Scientist: The surface this nanobody covers is helical, with acidic, basic and nonpolar side chains. It belongs to a DUF465 domain-containing protein from Azospirillaceae.

The target sequence is: MSDKLRHVVERFPDLEEMIKQHSADNRFFRSLCEDYGEAVEILRGWEASNSGRRSKRTAACRALIADLEQEILLELQSRIDGV

The starting nanobody is: EVQLVESGGGLVQPGGSLRLSCAASGRTLRRLLSAWYRQAPGKGRELVAGISFQGDTNYADSVKGRFTISRDNAKNTLYLQMNSLRPEDTAVYYCAAALSVDFADLLNPNDPRLYWGQGTLVTVSS

The two are predicted to dock like this:
């Protein structure tokens, strides 16, 4: 199992079962969760960086993470609604 | 994971225009930092233009004002509009993408996070 799915479950612990079930059933959602985990790891790497570009990089990465979280929640809502 | 397929290359006279397309599958380009590179005969691969997931663009100085990068998220396709073409624009043009938020990460074409297309040849010749 990808460590990237773990990041999504850690972010939304009350949704763990639904995340695991939908990820198993839906390749698009699985890929979305993997992108989320990768983006979280990228952010952590840049937060630990002592680069002069750190602030710009972390801000942009947080925007990407927020977009991924919104799409994850929309996909899970779609599963609840039967679509 | 992502497959990138370029098209639209060909032979064109100096001063002409050409539009390149890059169709993506496997992942959506919306979340990726996407770019066009080119490689002239005997030269290294160089960044031509990039577009971030937020839609910000960046261009090499040699193409500013002549080339325009764009992305159609509904078609999952990246474009490069090339105007006022010059013989020195002759190269194989490559589509590339990575999960990255900083154009500086694209300056090294050997970055292992880059996914590459196979390339499309553009020849600008009188």
């Amino acid at each position: 199992m990808s460590d990237k799915l773990r990041h999504v479950v850690e972010r939304f612990p009350d949704l763990e079962e639904m995340i695991k079930q939908h990820s198993a059933d839906n390749r698009f959602f699985r890929s979305l969760c993997e992108d989320y985990g990768e983006a979280v790891e990228i952010l952590r790497g840049w937060e630990a960086s002592n680069s002069g570009r750190r602030s710009k990089r972390t801000a942009a990465c947080r925007a990407l993470i927020a977009d991924l979280e919104q799409e994850i929640l929309l996909e899970l809502q779609s599963r609840i609604d039967g679509v | 994971e992502v497959q990138l397929v370029e098209s639209g290359g060909g032979l064109v006279q100096p001063g002409g225009s050409l539009r390149l397309s890059c169709a993506a599958s496997g992942r959506t380009l919306r979340r990726l930092l996407s770019a066009w590179y080119r490689q002239a005969p005997g030269k290294g691969r160089e960044l031509v233009a990039g577009i971030s997931f937020q839609g910000d663009t960046n261009y090499a100085d040699s193409v500013k004002g002549r080339f325009t990068i764009s992305r159609d998220n509904a078609k999952n396709t990246l474009y490069l509009q090339m105007n006022s073409l010059r013989p020195e624009d002759t190269a194989v043009y490559y589509c590339a993408a990575a999960l990255s938020v900083d154009f500086a990460d694209l300056l090294n074409p050997n970055d292992p996070r880059l996914y590459w297309g196979q390339g499309t040849l553009v020849t600008v010749s009188s």

Colleague: Every structure and outcome here is computed, with nothing measured in a laboratory. Numbering runs sequentially along each chain, without an antibody scheme. Each round is compared with the baseline, the best design so far. That is initially the starting nanobody, which has no reliable modelled position on the target.

Scientist: What does D111N do in CDR3?

Colleague: Predicted binding is improved, and this becomes the baseline. The nanobody now takes a defined position, although its Asn111 makes no consistent target contact. Removing a negative charge may help against a partly acidic surface, but no direct contact explains the gain.

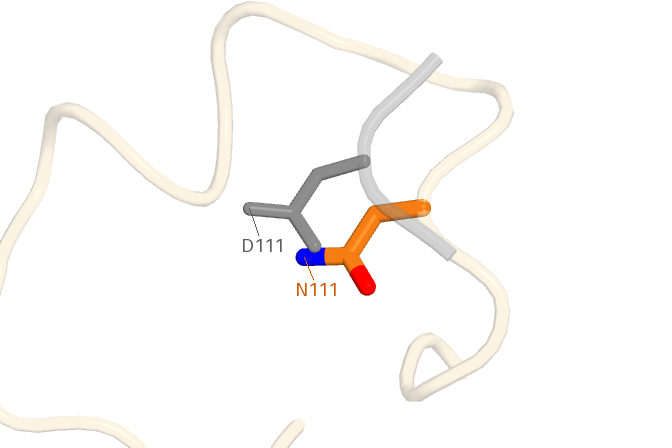
The D111N replacement, with the old side chain gray and the new one orange; target residues, blue in close-ups, are too distant to appear. Here and below, any dashes link polar atoms that lie close in one sampled model; some don't hold up in repeat predictions, and the text doesn't count them.

Scientist: And R113N, in the same loop?

Colleague: It ranks worse and is dropped. Binder Arg113 forms a salt bridge with target Glu38, and with asparagine there the binding position becomes uncertain. A short, neutral amide probably cannot substitute for arginine's reach and charge.

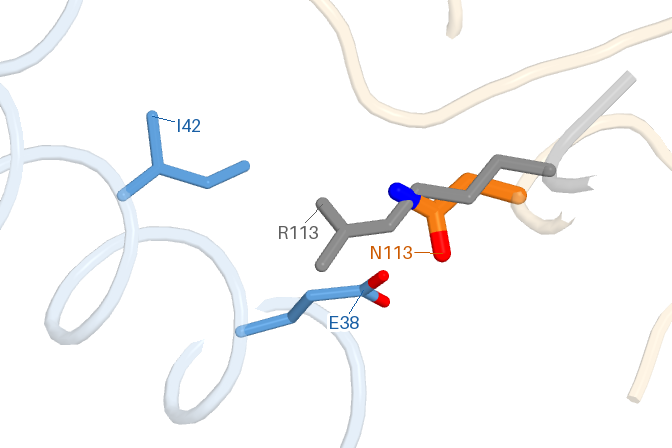
R113N beside target Glu38 and Ile42.

Scientist: How does G26S/T28S/R31H fare in CDR1?

Colleague: Predicted affinity rises, so all three carry forward. Binder Arg31 lies against target Leu64, Leu68 and Glu71, with salt bridges to Asp67 and Glu71. Histidine touches all four, trading the bridges for a hydrogen bond to Asp67. The new serines only graze target Arg27, Phe28 and Ser31. Among other shifts, binder Val101 takes over from Leu99 against target Leu64. No single replacement can be given the credit.

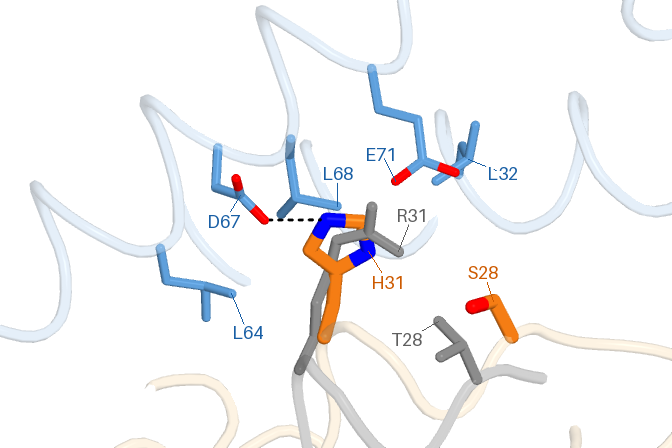
R31H and T28S with target Leu32, Leu64, Asp67, Leu68 and Glu71.

Scientist: What about A104G in CDR3?

Colleague: Predicted binding is essentially unchanged, and the baseline keeps alanine. Binder Ala104 only brushes target Arg53, and glycine has no lasting contact, suggesting that the methyl group contributes little.

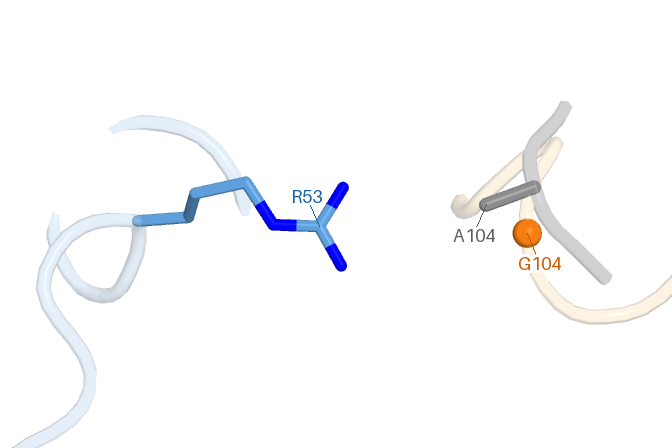
A104G near target Arg53.

Scientist: What happens with F53M/D102E/R113Y?

Colleague: That ranks far worse, and the baseline stands. The variant cannot be placed reliably. In the baseline, CDR2's Phe53 rests on target Ala63 and Leu64, while CDR3's Asp102 pairs with target Arg53 and Arg57, and binder Arg113 with target Glu38. Losing the ring, lengthening the acid or removing the positive charge could each matter.

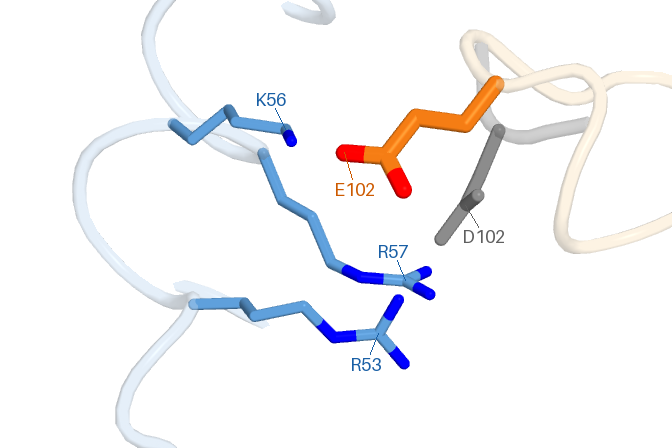
D102E with target Arg53, Lys56 and Arg57.

Scientist: And S26Q/F53H, across CDR1 and CDR2?

Colleague: Predicted affinity falls, so neither is kept. Binder Gln26 loses serine's faint contacts, and His53 retains target Leu64 but not Ala63. Binder Leu99 gains target Ala39, but binder Arg30 and His31 lose their polar bonds to target Asp67, and His31 leaves target Glu71. A smaller, more polar ring may suit the nonpolar patch less well, though the two replacements are not separated.

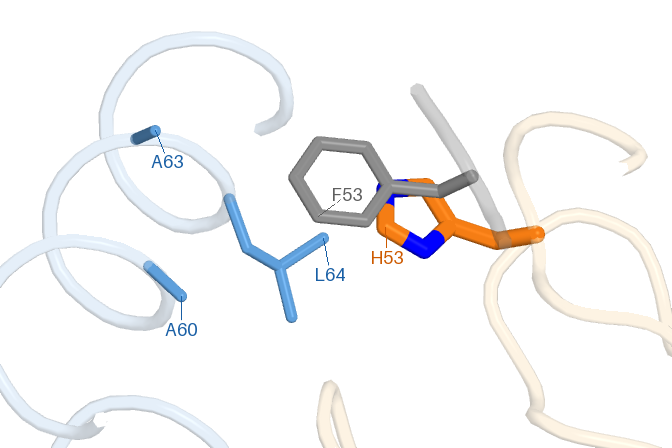
F53H beside target Ala60, Ala63 and Leu64.

Scientist: What does F53Y do alone?

Colleague: It is predicted to destabilize the complex, so phenylalanine stays. Binder Tyr53 still meets target Leu64 and adds hydrogen bonds to that residue's backbone and to Asp67, while binder Leu99 also reaches Leu64. However, contact with target Ala63 disappears, as do the bonds from binder Arg30 and His31 to Asp67. Accommodating the hydroxyl may shift the ring from its preferred seat. New hydrogen bonds need not bring a net gain.

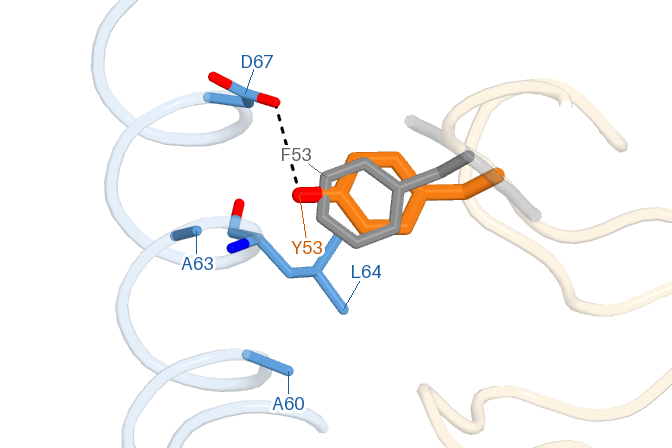
F53Y with target Ala60, Ala63, Leu64 and Asp67.

Scientist: How about H31V in CDR1?

Colleague: Predicted binding is sharply reduced, and valine is rejected. Binder His31 spans target Leu64, Leu68, Asp67 and Glu71, whereas the variant has no dependable placement. Valine is short, branched and unable to hydrogen bond through its side chain, so it probably cannot serve both the leucines and the acids.

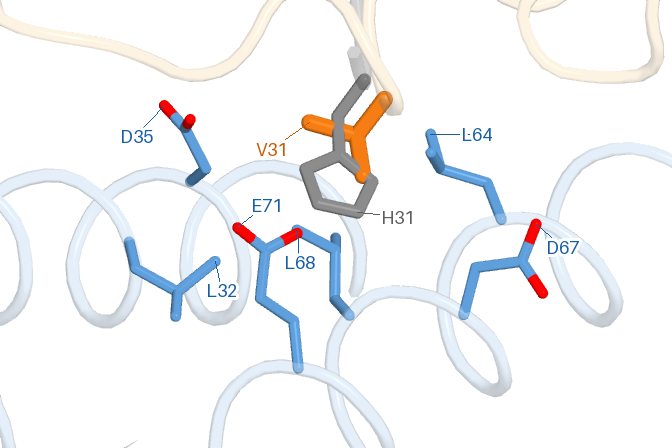
H31V among target Leu32, Asp35, Leu64, Asp67, Leu68 and Glu71.

Scientist: What comes of F53M/L99Y?

Colleague: The pair ranks far worse and is discarded. In CDR3, Leu99 sits against target Asp35 and Glu38. Tyrosine might crowd that spot, and methionine lacks the flat face that binder Phe53 offers target Ala63 and Leu64. With the variant's position unresolved, both explanations remain inferences.

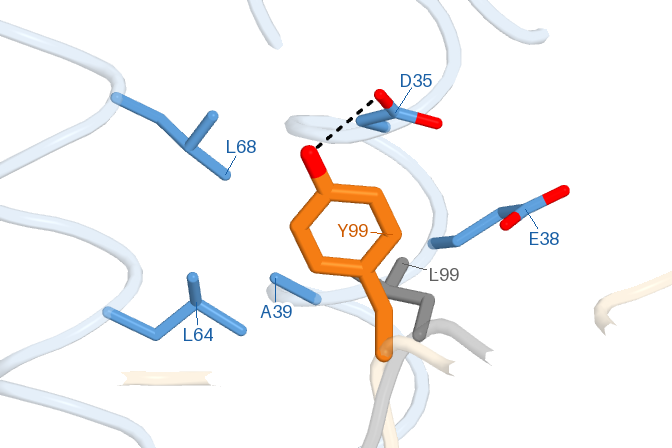
L99Y with target Asp35, Glu38, Ala39, Leu64 and Leu68.

Scientist: And R30Q/H31Q/D102Y?

Colleague: Predicted affinity falls steeply, leaving the baseline in place. No trustworthy arrangement emerges. The replacements remove the charges that pair binder Arg30 with target Asp67 and Glu71, and binder Asp102 with target Arg53 and Arg57, along with the binder's His31 ring. Disturbing two loops together may be too much, but the blame cannot be divided.

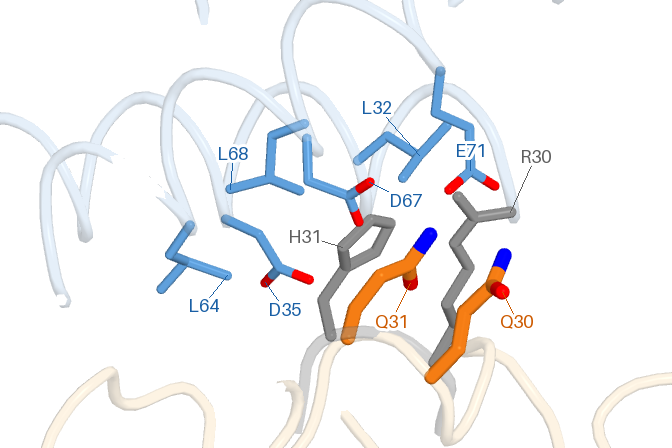
H31Q and R30Q, overlaid on the baseline pose, near target Leu64, Asp67, Leu68 and Glu71.

Scientist: What about R30V/F53I/L99K, one in each loop?

Colleague: These are predicted to destabilize the complex greatly, and none is kept. The variant's orientation is uncertain. Valine cannot make binder Arg30's salt bridges, and isoleucine changes the shape facing target Ala63 and Leu64. Lysine might seem suited to target Asp35 and Glu38, but any attraction fails to rescue this combination.

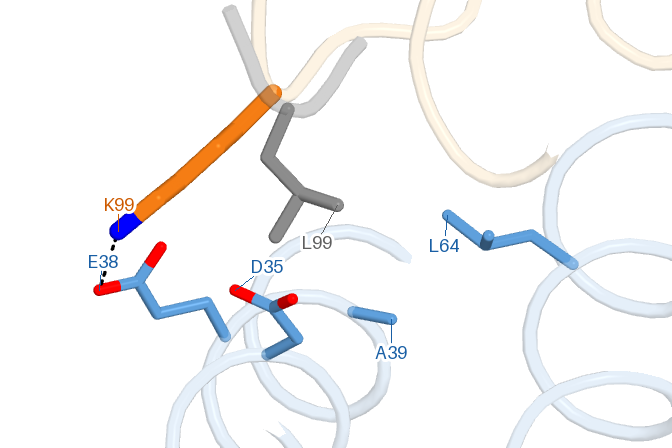
L99K beside target Asp35, Glu38, Ala39 and Leu64.

Scientist: How does R27Y/L99Y/D102K compare?

Colleague: It ranks far worse, so the baseline holds. There is no credible placement to inspect. Tyrosine removes the charge pairing binder Arg27 with target Asp35, and binder position 99 again grows bulkier. Lysine at binder position 102 would face target Arg53 and Arg57, plausibly turning attraction into repulsion, although this round does not isolate that effect.

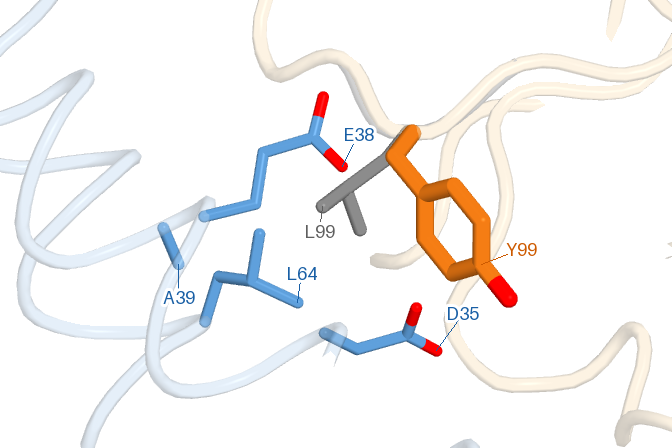
L99Y, overlaid on the baseline pose, with target Asp35, Glu38, Ala39 and Leu64.

Scientist: What does S28T/A98I do?

Colleague: It is predicted to stabilize the complex, and both join the baseline. In CDR1, the restored Thr28 sits against target Phe28, which serine only skims. In CDR3, neither alanine nor isoleucine at position 98 holds a target contact, but binder Leu99 gains target Ile42, and binder Asp102 settles against target Arg57. Threonine's extra methyl may improve the fit, isoleucine may support the loop, or both.

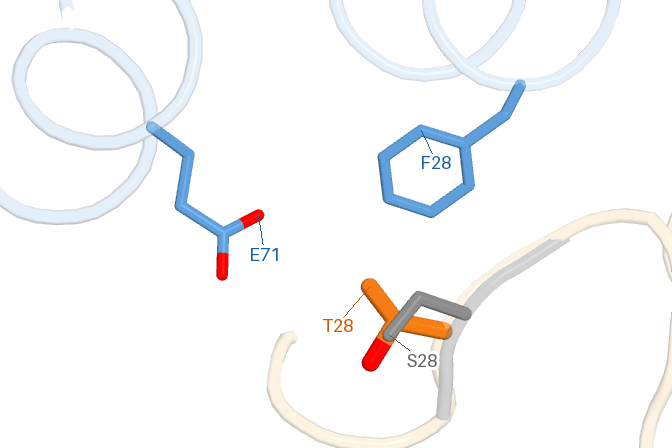
S28T with target Phe28 and Glu71.

Scientist: And S26Y/R30N, both in CDR1?

Colleague: Predicted affinity stays about level, and neither carries forward. Binder Ser26 hydrogen bonds to target Arg27; tyrosine instead leans on that arginine and makes a backbone hydrogen bond with target Ser31. Binder Asn30 loses both of arginine's salt bridges and scarcely reaches target Glu71, while binder His31 loses its bond to target Asp67. Either gains offset losses, or those bonds matter less than they appear to.

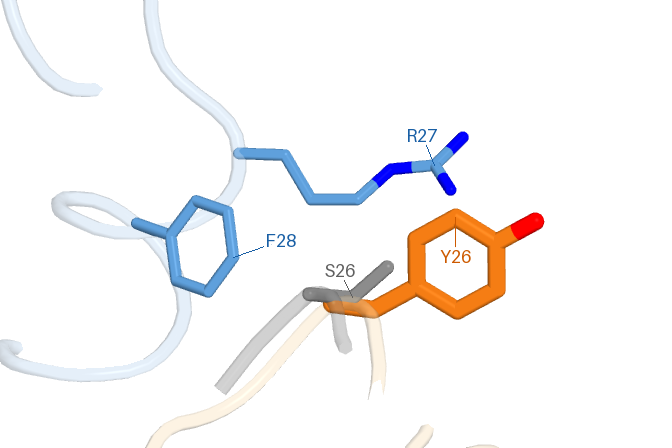
S26Y beside target Arg27 and Phe28.

Scientist: What is the result for T28V/F53T/D102Q?

Colleague: Predicted binding is greatly reduced, and the set is dropped. The variant has no well-defined position. Valine preserves roughly threonine's shape beside target Phe28, but binder Thr53 offers much less surface to target Ala63, Leu64 and Asp67. Binder Asp102 lies against target Trp46 and pairs with Arg53 and Arg57, and glutamine lacks its charge. The lost ring and charge are plausible causes, neither tested alone here.

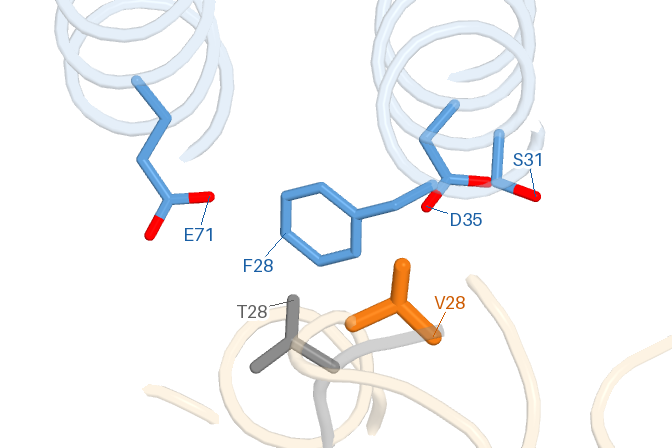
T28V, overlaid on the baseline pose, with target Phe28, Ser31, Asp35 and Glu71.

Scientist: How does H31R/L32Y fare in CDR1?

Colleague: It ranks better and becomes the baseline. Binder Arg31 keeps histidine's contact with target Leu64 and Leu68, and turns hydrogen bonds to Asp67 and Glu71 into salt bridges. Binder Leu32 has no persistent contact, whereas Tyr32 lies against target Asp35 and hydrogen bonds to it. Binder Arg27 also gains a salt bridge to target Glu34, while binder Leu99 loses target Ile42. Both replacements seem suited to these acids, but arginine leaves in one favorable combination and returns in another, so its advantage over histidine is unproven.

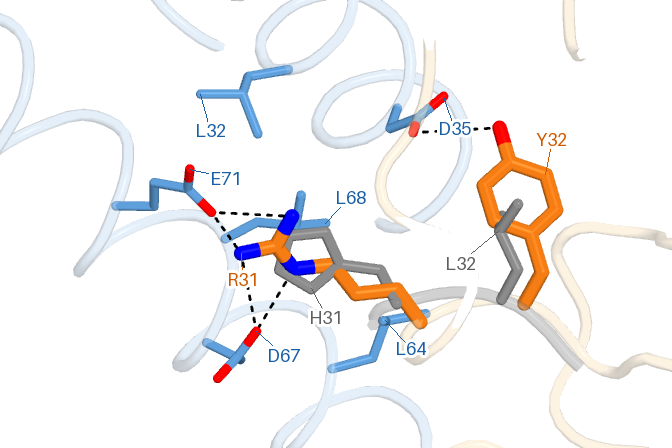
H31R and L32Y with target Leu32, Asp35, Leu64, Asp67, Leu68 and Glu71.

Scientist: What about R30Y/L99M?

Colleague: Predicted binding is about the same, so the baseline is retained. Binder Tyr30 exchanges arginine's salt bridge to target Asp67 for a hydrogen bond and close contact. Binder Met99 keeps leucine's contacts with target Asp35, Glu38 and Leu64, and adds Ile42. Both look like workable substitutes, although opposing effects could be cancelling.

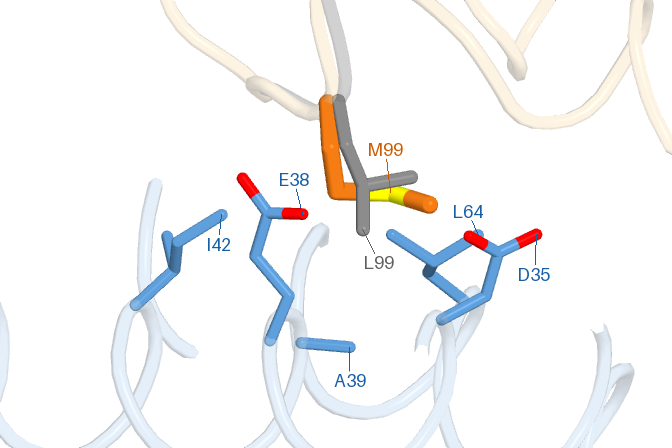
L99M among target Asp35, Glu38, Ala39, Ile42 and Leu64.

Scientist: Which design ranks best overall?

Colleague: The baseline that includes H31R/L32Y, which ranks far better than the start and has a confidently predicted interface. Binder positions 28 and 31 are back to their starting residues, so the net difference is G26S/L32Y/A98I/D111N.

Its sequence is: EVQLVESGGGLVQPGGSLRLSCAASSRTLRRYLSAWYRQAPGKGRELVAGISFQGDTNYADSVKGRFTISRDNAKNTLYLQMNSLRPEDTAVYYCAAILSVDFADLLNPNNPRLYWGQGTLVTVSS

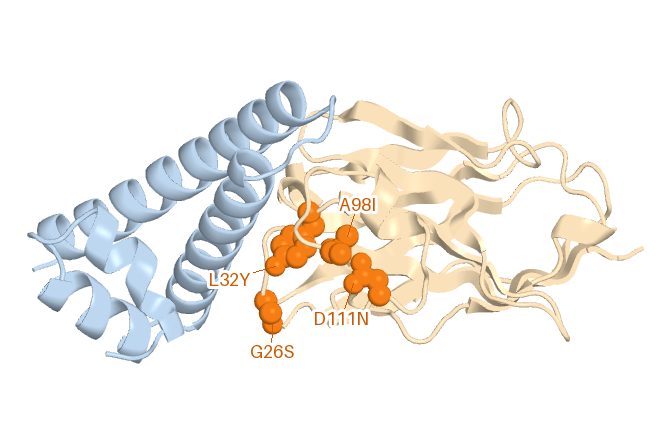
The whole final complex, with the target pale blue, the binder pale orange and side chains that differ from the start as orange spheres.

Scientist: So what does this target want from a binder?

Colleague: The predictions favor positive charges and hydrogen bond donors facing its acids: binder Arg27 at target Glu34 and Asp35, binder Tyr32 at target Asp35, and binder Arg113 at target Glu38. At binder position 31 they favor arginine or histidine, which cover target Leu64 and Leu68 while reaching Asp67 and Glu71.

Nonpolar contact comes from binder Phe53 on target Ala63 and Leu64, binder Val101 on target Ala60 and Cys61, and leucine or perhaps methionine at binder position 99. Binder Asp102 supplies a negative charge beside target Arg57. Away from direct contact, binder position 111 does better with asparagine than aspartate, while positions 26, 30 and 104 appear more tolerant.

The clearest things to avoid, each tested alone, are valine at binder position 31, tyrosine at 53 and asparagine at 113. The predictions also disfavor every combination that replaces binder Phe53 or Asp102, or puts tyrosine or lysine at 99, though the individual costs there remain uncertain.